The target is a TIGR02594 family protein, with this sequence: MKPQQPNADPAWIAAGRKYIGQREIKGPQHNSWIAKGWALLGASWFNDDETPWCGYFVARCLYDAGLTYPKDFPRAKAYATFGTPCPAQLGAIGVKNRTGGGHVFFIVGETPDRRNFKVLEGNANDMVRIGDIPKSAVTDIRWPAGVPVPARSALYLPVLAAGTISKSEA

The starting binder is a minibinder of 69 residues: EEEDDDDDASARARRSRLLLSYLRLLFRLEQSGGDEDERREVRRQIRRVRRQGNFSQDEMQALIDQALQ

In silico complex, binder last:
Amino acid sequence: MKPQQPNADPAWIAAGRKYIGQREIKGPQHNSWIAKGWALLGASWFNDDETPWCGYFVARCLYDAGLTYPKDFPRAKAYATFGTPCPAQLGAIGVKNRTGGGHVFFIVGETPDRRNFKVLEGNANDMVRIGDIPKSAVTDIRWPAGVPVPARSALYLPVLAAGTISKSEA
Amino acid sequence: EEEDDDDDASARARRSRLLLSYLRLLFRLEQSGGDEDERREVRRQIRRVRRQGNFSQDEMQALIDQALQ
Repeated sequence: MKPQQPNADPAWIAAGRKYIGQREIKGPQHNSWIAKGWALLGASWFNDDETPWCGYFVARCLYDAGLTYPKDFPRAKAYATFGTPCPAQLGAIGVKNRTGGGHVFFIVGETPDRRNFKVLEGNANDMVRIGDIPKSAVTDIRWPAGVPVPARSALYLPVLAAGTISKSEA
Repeated sequence: EEEDDDDDASARARRSRLLLSYLRLLFRLEQSGGDEDERREVRRQIRRVRRQGNFSQDEMQALIDQALQ
């Protein structure tokens, strides 16, 4: 018998789970948590919920946890060099770096077949959700700046139920 | 059909360059303390060109990744 050890979420993950379900509003109104969040984090030139916001979501969770985040956080690719490289684990920042553009999210687990990460992400199907991203698509895995990377003996990547593959196109 | 695809690709390339220029302008206006009316106008143009070209979230993210680099 080898039960999965319970782990407390890192503060930025706990913050991000509270946002699950936040979404873009169709039409002329905007979700103010997104629209006003840009200025809160220092990107006041954006002010709507239609601008791609996966980078905003990650920065907001870091901000809520009292941590730094990239100055150019609206760029998903800004996170590829942010913080410290680390193994995949609960709390790590993952970057999917594609020709068409980046996507950034938190790693929160893996699927039972171990082929996908379970990710906590913004701007996925227009919302904050937990989705699946193939591990082969992830090009960078980073730990938040200023936070010690956990020892390898403390790595924690829980197995979670499979879901839909995360896509930004729709 | 293929002719339409070629015309669409050329128009998309032009709109992509225009969007990139507007994003860079918006950032520079914010840094220089530009007039809020100017920033509002640039945001309106970004939304208009994006809608006209049916730019996806992925395509806009790519432009943002370039513009703020």

The site consists largely of target loops: a stretch from S44 to P52 that includes the aromatic W45 and F46, and P74 and R75, which lead into helical A76 and K77. Target R98 and G100 to G102 lie alongside. Three binder helices face this surface, and every mutation is in the binder. The structures and binding outcomes described here are all computed predictions, not measurements.

## Design 1

The mutations are R47->Y, D58->N and M60->L. R47 grazes target D48 and E50, D58 forms a salt bridge with target R98, and M60 rests on target P52. The set is expected to reduce affinity sharply. L60 keeps its contact, but the bridge disappears, as does binder D65's backbone hydrogen bond to target R75. No single cause can be assigned.

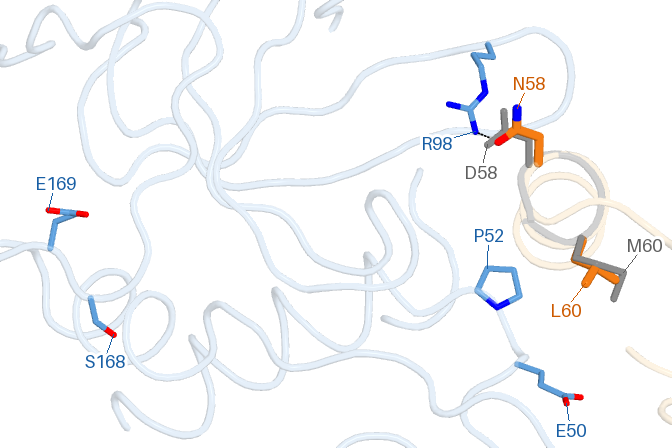
D58->N and M60->L near target P52 and R98, with old side chains gray, new ones orange and target residues blue. Dashes in these pictures mark polar contacts in a single prediction; only those that persist from model to model count as bonds in the text.

## Design 2

E3->V and D4->K alter a loop with no stable target contact, while Q57->N shortens a helix 3 residue hydrogen-bonded to target E24, E50 and N123. Predicted affinity is essentially unchanged, and the starting design stays. N57 only brushes those partners, suggesting that the bonds are dispensable.

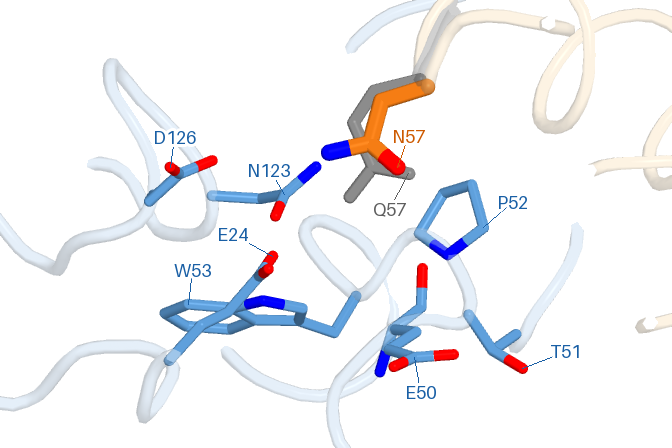
Q57->N beside target E24, E50 and N123.

## Design 3

L26->M changes a helix 1 contact with target W45 and F46. D65->P replaces a helix 3 aspartate that lies against target R75 and K77 and hydrogen-bonds to the backbone of target A76 and G102. The pair comes out far behind in the prediction, without a reliable binding pose. Proline probably both removes those bonds and distorts the helix.

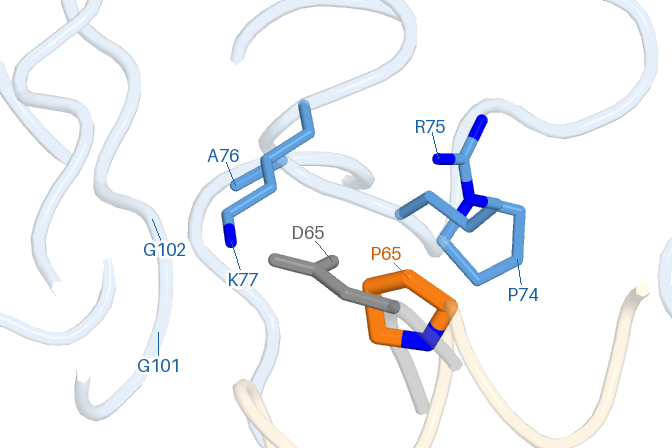
D65->P overlaid on the earlier pose, near target R75, A76 and G102.

## Design 4

A62->T enlarges a residue touching target G100, and D65->W replaces the backbone-binding aspartate. A large drop in affinity is expected. The binder cannot be placed with confidence, perhaps because there is little room so close to the target backbone.

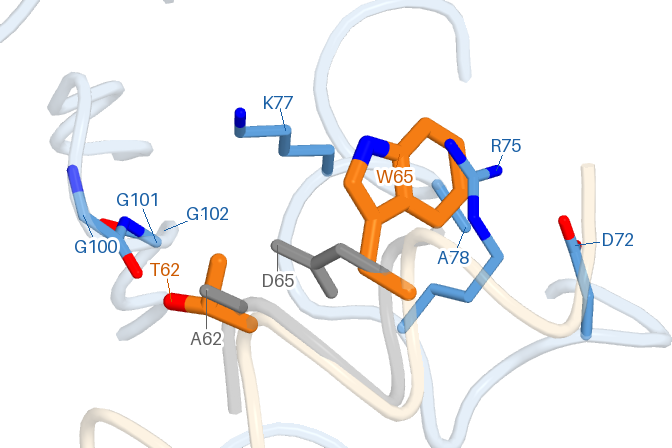
A62->T and D65->W overlaid on the earlier pose, near target R75 and G100.

## Design 5

Q61->E adds charge to a residue that touches target P52 and A76 and hydrogen-bonds to the target P74 backbone, while D65->N neutralizes the aspartate beside target R75. This design falls far behind in the prediction, and its pose is uncertain. Sizes hardly change, so charge and the arrangement of hydrogen-bond donors and acceptors likely matter.

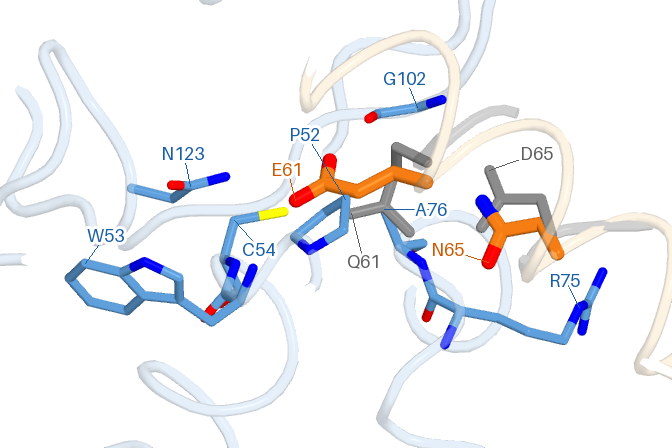
Q61->E and D65->N overlaid on the earlier pose, near target P52, A76 and G102.

## Design 6

This design combines L23->M, Q57->E and L68->A. L23 touches target F46, Q57 bonds to target E24, and L68 covers target P74 and R75. The combination is expected to reduce affinity greatly, and no dependable pose emerges. Alanine may leave a gap, and glutamate may be repelled by target E24 and E50.

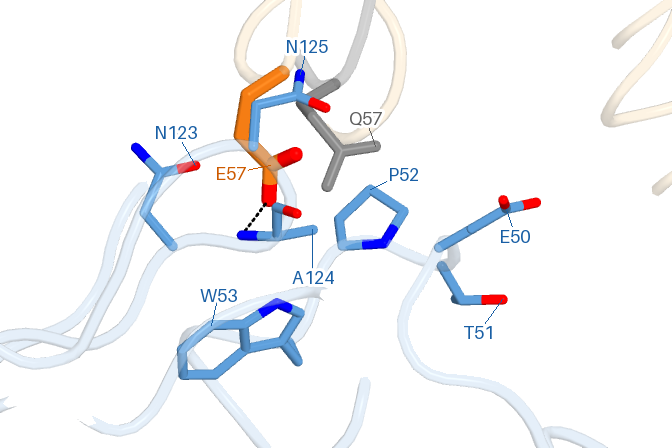
Q57->E near target E50, P52 and N123.

## Design 7

L23->V and F27->Y alter contacts with target F46 and W45, respectively. R43->M replaces a helix 2 arginine bonded to the target W45 backbone. In the prediction, the design trails by a wide margin. Y27 keeps its partner, V23 loses contact, and M43 meets target F46 without a hydrogen bond. Shorter reach and the missing bond are both plausible costs.

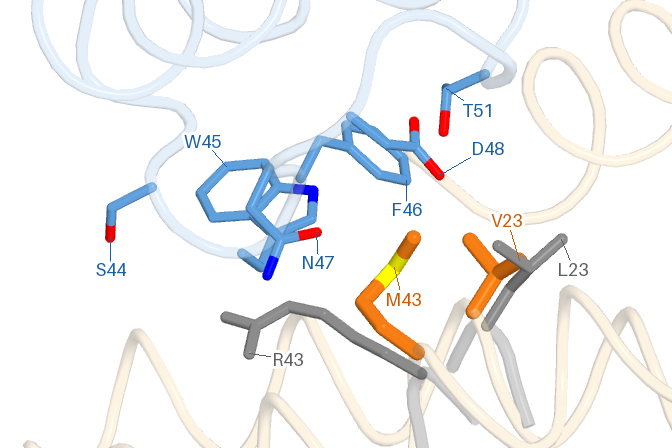
R43->M and L23->V around target W45, F46 and N47.

## Design 8

D58->S changes the partner of target R98, and I64->L reshapes a side chain nestled among target F46, P52 and P74. Expected affinity falls steeply. S58 makes only glancing contacts and L64 keeps the same neighbors, but binder D65 no longer rests against target R75. The altered branching may shift helix 3.

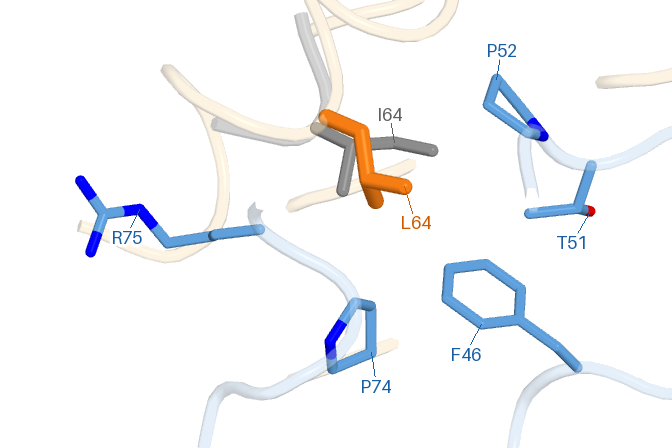
I64->L among target F46, P52 and P74.

## Design 9

Helix 3 takes Q57->N, D58->A and Q66->E. Q57 bonds to target E24, E50 and N123, D58 pairs with target R98 but sits near target E169, and Q66 has no lasting contact. The design comes out ahead in the prediction and becomes the best design so far, so all three mutations carry forward. N57 lies against target P52, A58 skims target R98, and E66 stays free. Relief of repulsion from target E169 may contribute, but cannot be the whole explanation, since designs 1 and 8 also remove that charge.

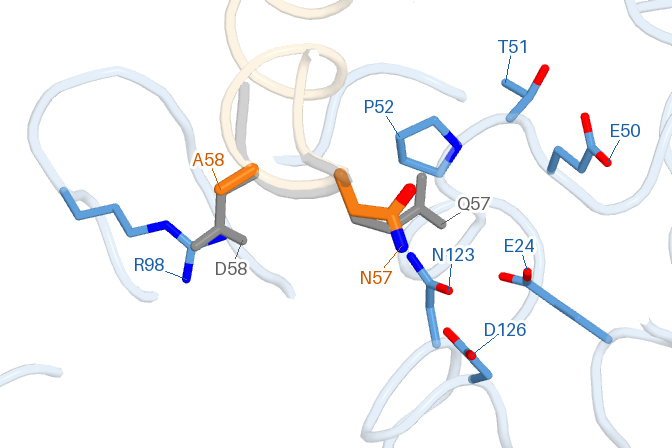
Q57->N and D58->A near target E24, P52 and R98.

## Design 10

The loop mutation D4->K joins F27->R, at the contact with target W45, and Q61->M, at the bond to the target P74 backbone. Together they are expected to reduce affinity markedly. R27 gains a salt bridge to target D72 and M61 reaches target G101 and A170, but these may not repay the lost hydrogen bond.

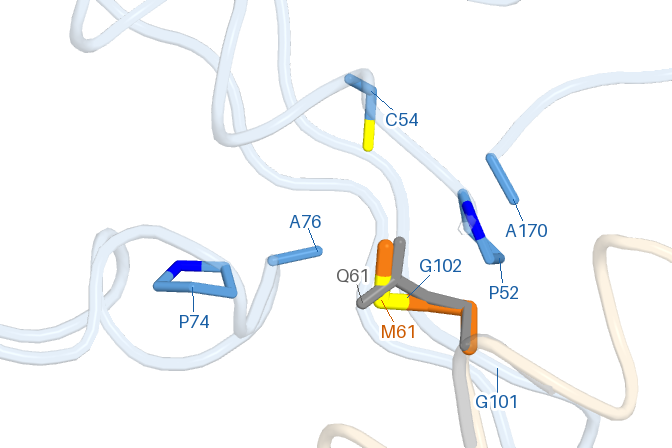
Q61->M among target P52, P74, A76 and A170.

## Design 11

The mutations are L26->S, E30->W and A62->Q. L26 touches target W45 and F46, E30 bonds to target S44, and A62 shares a backbone hydrogen bond with target G100. The prediction puts this design behind the best design so far. W30 retains its bond, but S26 scarcely reaches target W45, and Q62 trades its bond for contact with target G101. Either loss could be responsible.

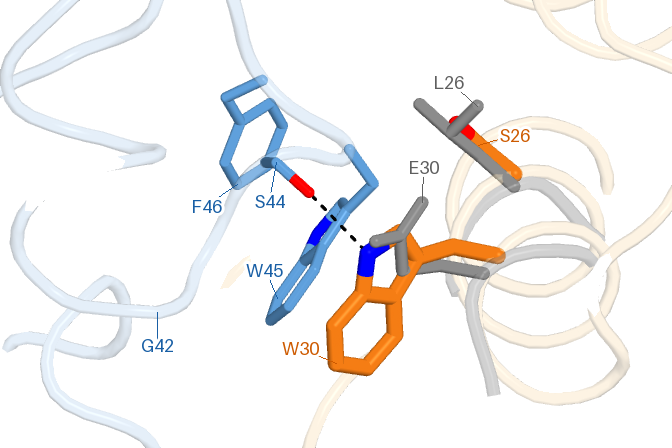
E30->W and L26->S beside target S44, W45 and F46.

## Design 12

F27->I, A58->H and D65->I change, in turn, a contact with target W45, a light touch on target R98, and the bonds to target A76 and G102. Much weaker binding is predicted, with no trustworthy pose. Isoleucine's side chain cannot accept hydrogen bonds, making position 65 a likely contributor.

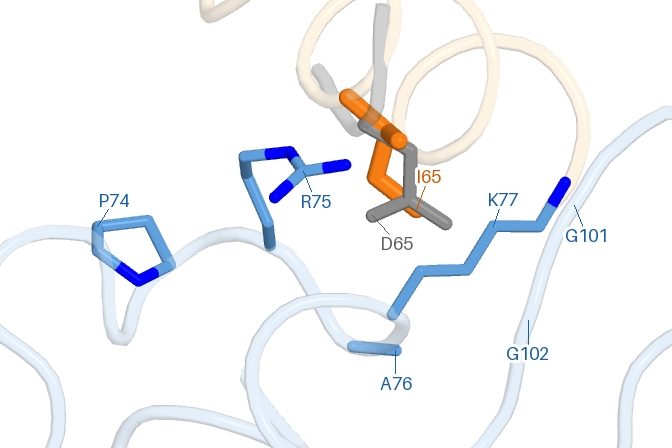
D65->I overlaid on the earlier pose, near target R75, A76 and G102.

## Design 13

L18->Q changes a helix 1 residue with no regular target partner, and Q61->M replaces the amide bonded to target P74. The pair is expected to reduce affinity. M61 makes no hydrogen bond, and target R75 gains a salt bridge with binder D65 while losing contact with binder Q69. The missing amide is the likelier cause, though L18->Q could affect the fold.

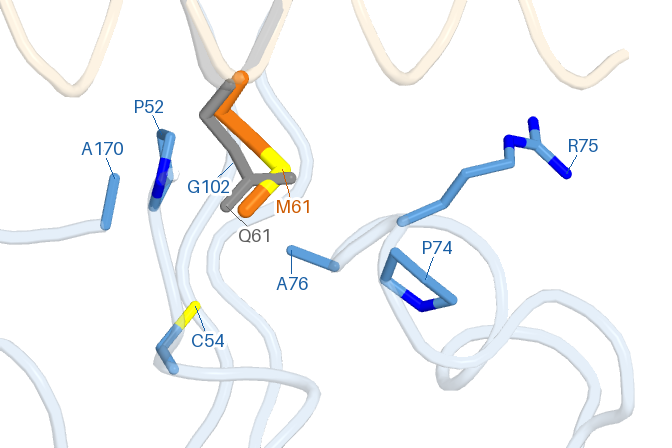
Q61->M near target P74, R75 and A76.

## Design 14

L26->I alters the contact with target W45 and F46, and D65->E lengthens the acid bonded to target A76 and G102. The design lands far behind in the prediction, with its placement unresolved. Charge alone appears insufficient at position 65, although L26->I may share the blame.

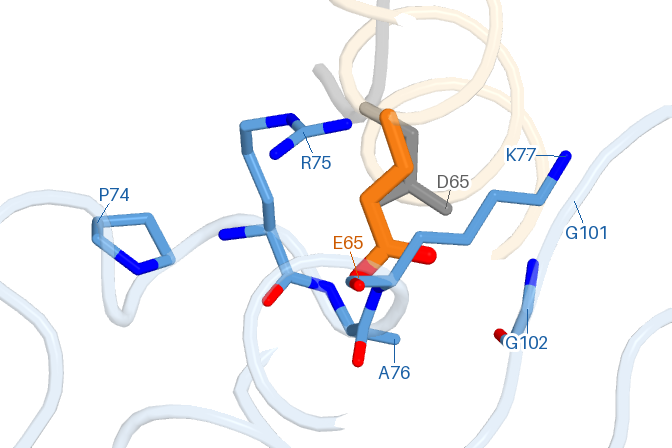
D65->E overlaid on the earlier pose, near target A76, K77 and G102.

## Design 15

L23->Y enlarges the residue against target F46, and R40->E reverses a helix 2 charge that has no stable target contact. The pair is expected to enhance affinity, and both join the best design so far. Y23 stays against target F46, while E40 gains a hydrogen bond to target N47. Aromatic packing, the new bond or both may account for the gain.

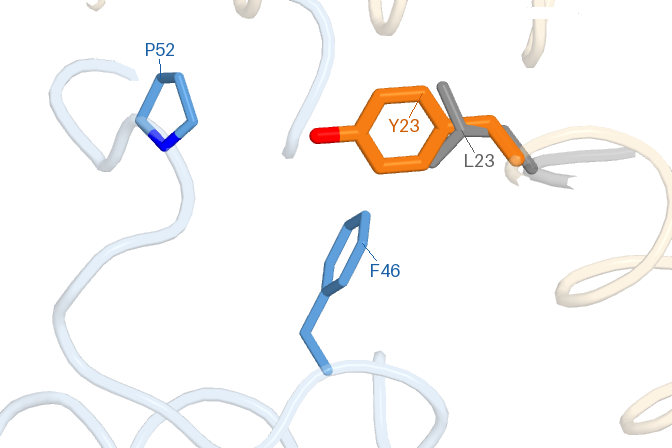
L23->Y beside target F46 and P52.

## Design 16

F27->R replaces the ring on target W45, and Q61->M replaces the donor to the target P74 backbone. This design comes out behind in the prediction. R27 keeps its contact, and binder N57 and D65 gain bonds to target S168 and K77, respectively. These apparently do not make up for the ring and amide.

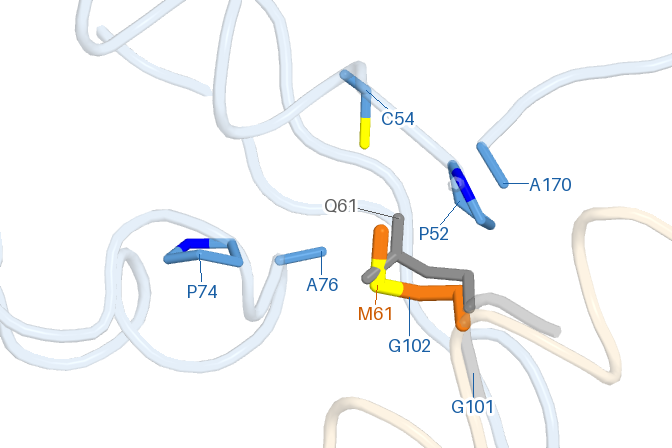
Q61->M near target P74, A76 and G102.

## Design 17

E2->N, in the noncontacting loop, accompanies F27->R and Q61->M at the contacts with target W45 and P74. Predicted affinity is lower than for the best design so far. R27 turns to a salt bridge with target D72, M61 lacks the backbone bond, and binder L26 leaves target F46. Again, the new contacts seem poor substitutes.

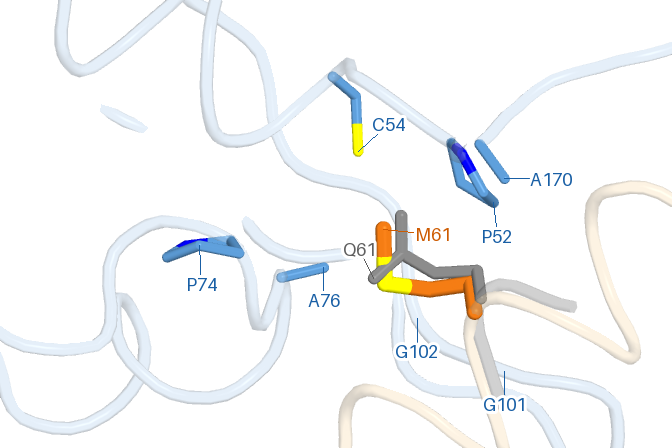
Q61->M among target P52, A76, G102 and A170.

## Design 18

The mutations are R43->I, I64->L and L68->N. R43 bonds to the backbone of target S44 and W45, while I64 and L68 together cover target W45, F46, P52 and P74. A severe loss of affinity is expected, and no convincing pose is found. Removing a hydrogen-bond donor while disturbing nonpolar packing is a plausible explanation.

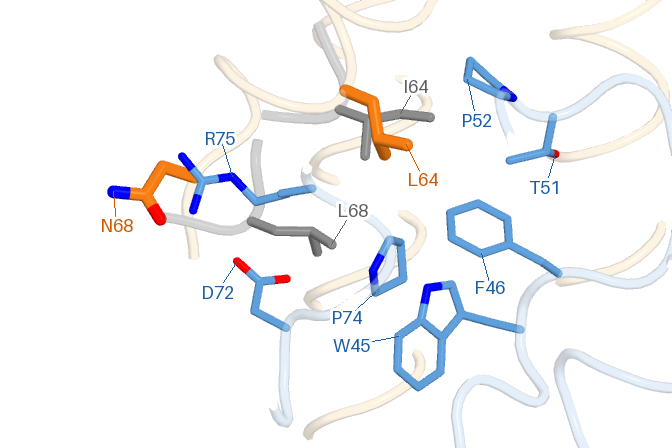
I64->L and L68->N near target W45, F46 and P74.

## Design 19

F27->V shrinks the residue on target W45, R50->N shortens one bonded to the target E50 backbone, and L63->T changes one with no persistent target contact. The prediction places the design behind. V27 still touches its partner, but N50 loses contact. That lost bond or a smaller nonpolar surface may be the cost.

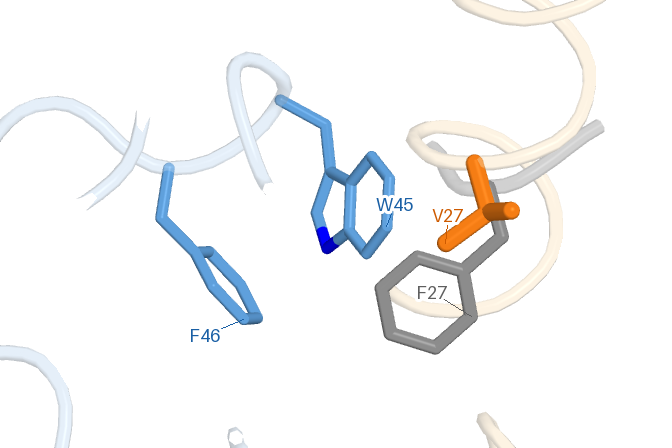
F27->V beside target W45 and F46.

## Final design

Design 15 is the best overall, carrying L23->Y, R40->E, Q57->N, D58->A and Q66->E. It is expected to bind more tightly than the start, and its interface is predicted with confidence.

Its sequence is: EEEDDDDDASARARRSRLLLSYYRLLFRLEQSGGDEDEREEVRRQIRRVRRQGNFSNAEMQALIDEALQ

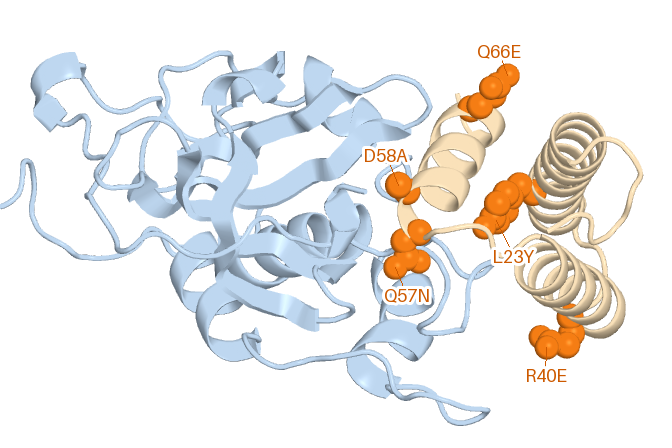
The final complex, with the target pale blue, the binder pale orange and side chains that differ from the start as orange spheres.

## What this target wants

The predictions favor a helix that hydrogen-bonds to the target backbone, with glutamine at binder position 61 and aspartate at 65. Every design that replaces D65 loses a reliable pose, and every one that replaces Q61 falls behind, although other mutations are always present. A small A62 suits the close approach to target G100.

Around these bonds, the predictions favor nonpolar cover for target W45, F46, P52 and P74, supplied by aromatic Y23 and F27 and by L26, M60, I64 and L68. Binder E30, E40, R43 and R50 add hydrogen bonds along the target loop, whereas the original polar contacts at binder positions 57 and 58 appear optional.

They disfavor combinations that shrink the nonpolar side chains, make them polar, or remove bonds to the target backbone from positions 43, 61 and 65. Even conservative swaps such as D65->E and I64->L appear only in designs with much lower predicted affinity.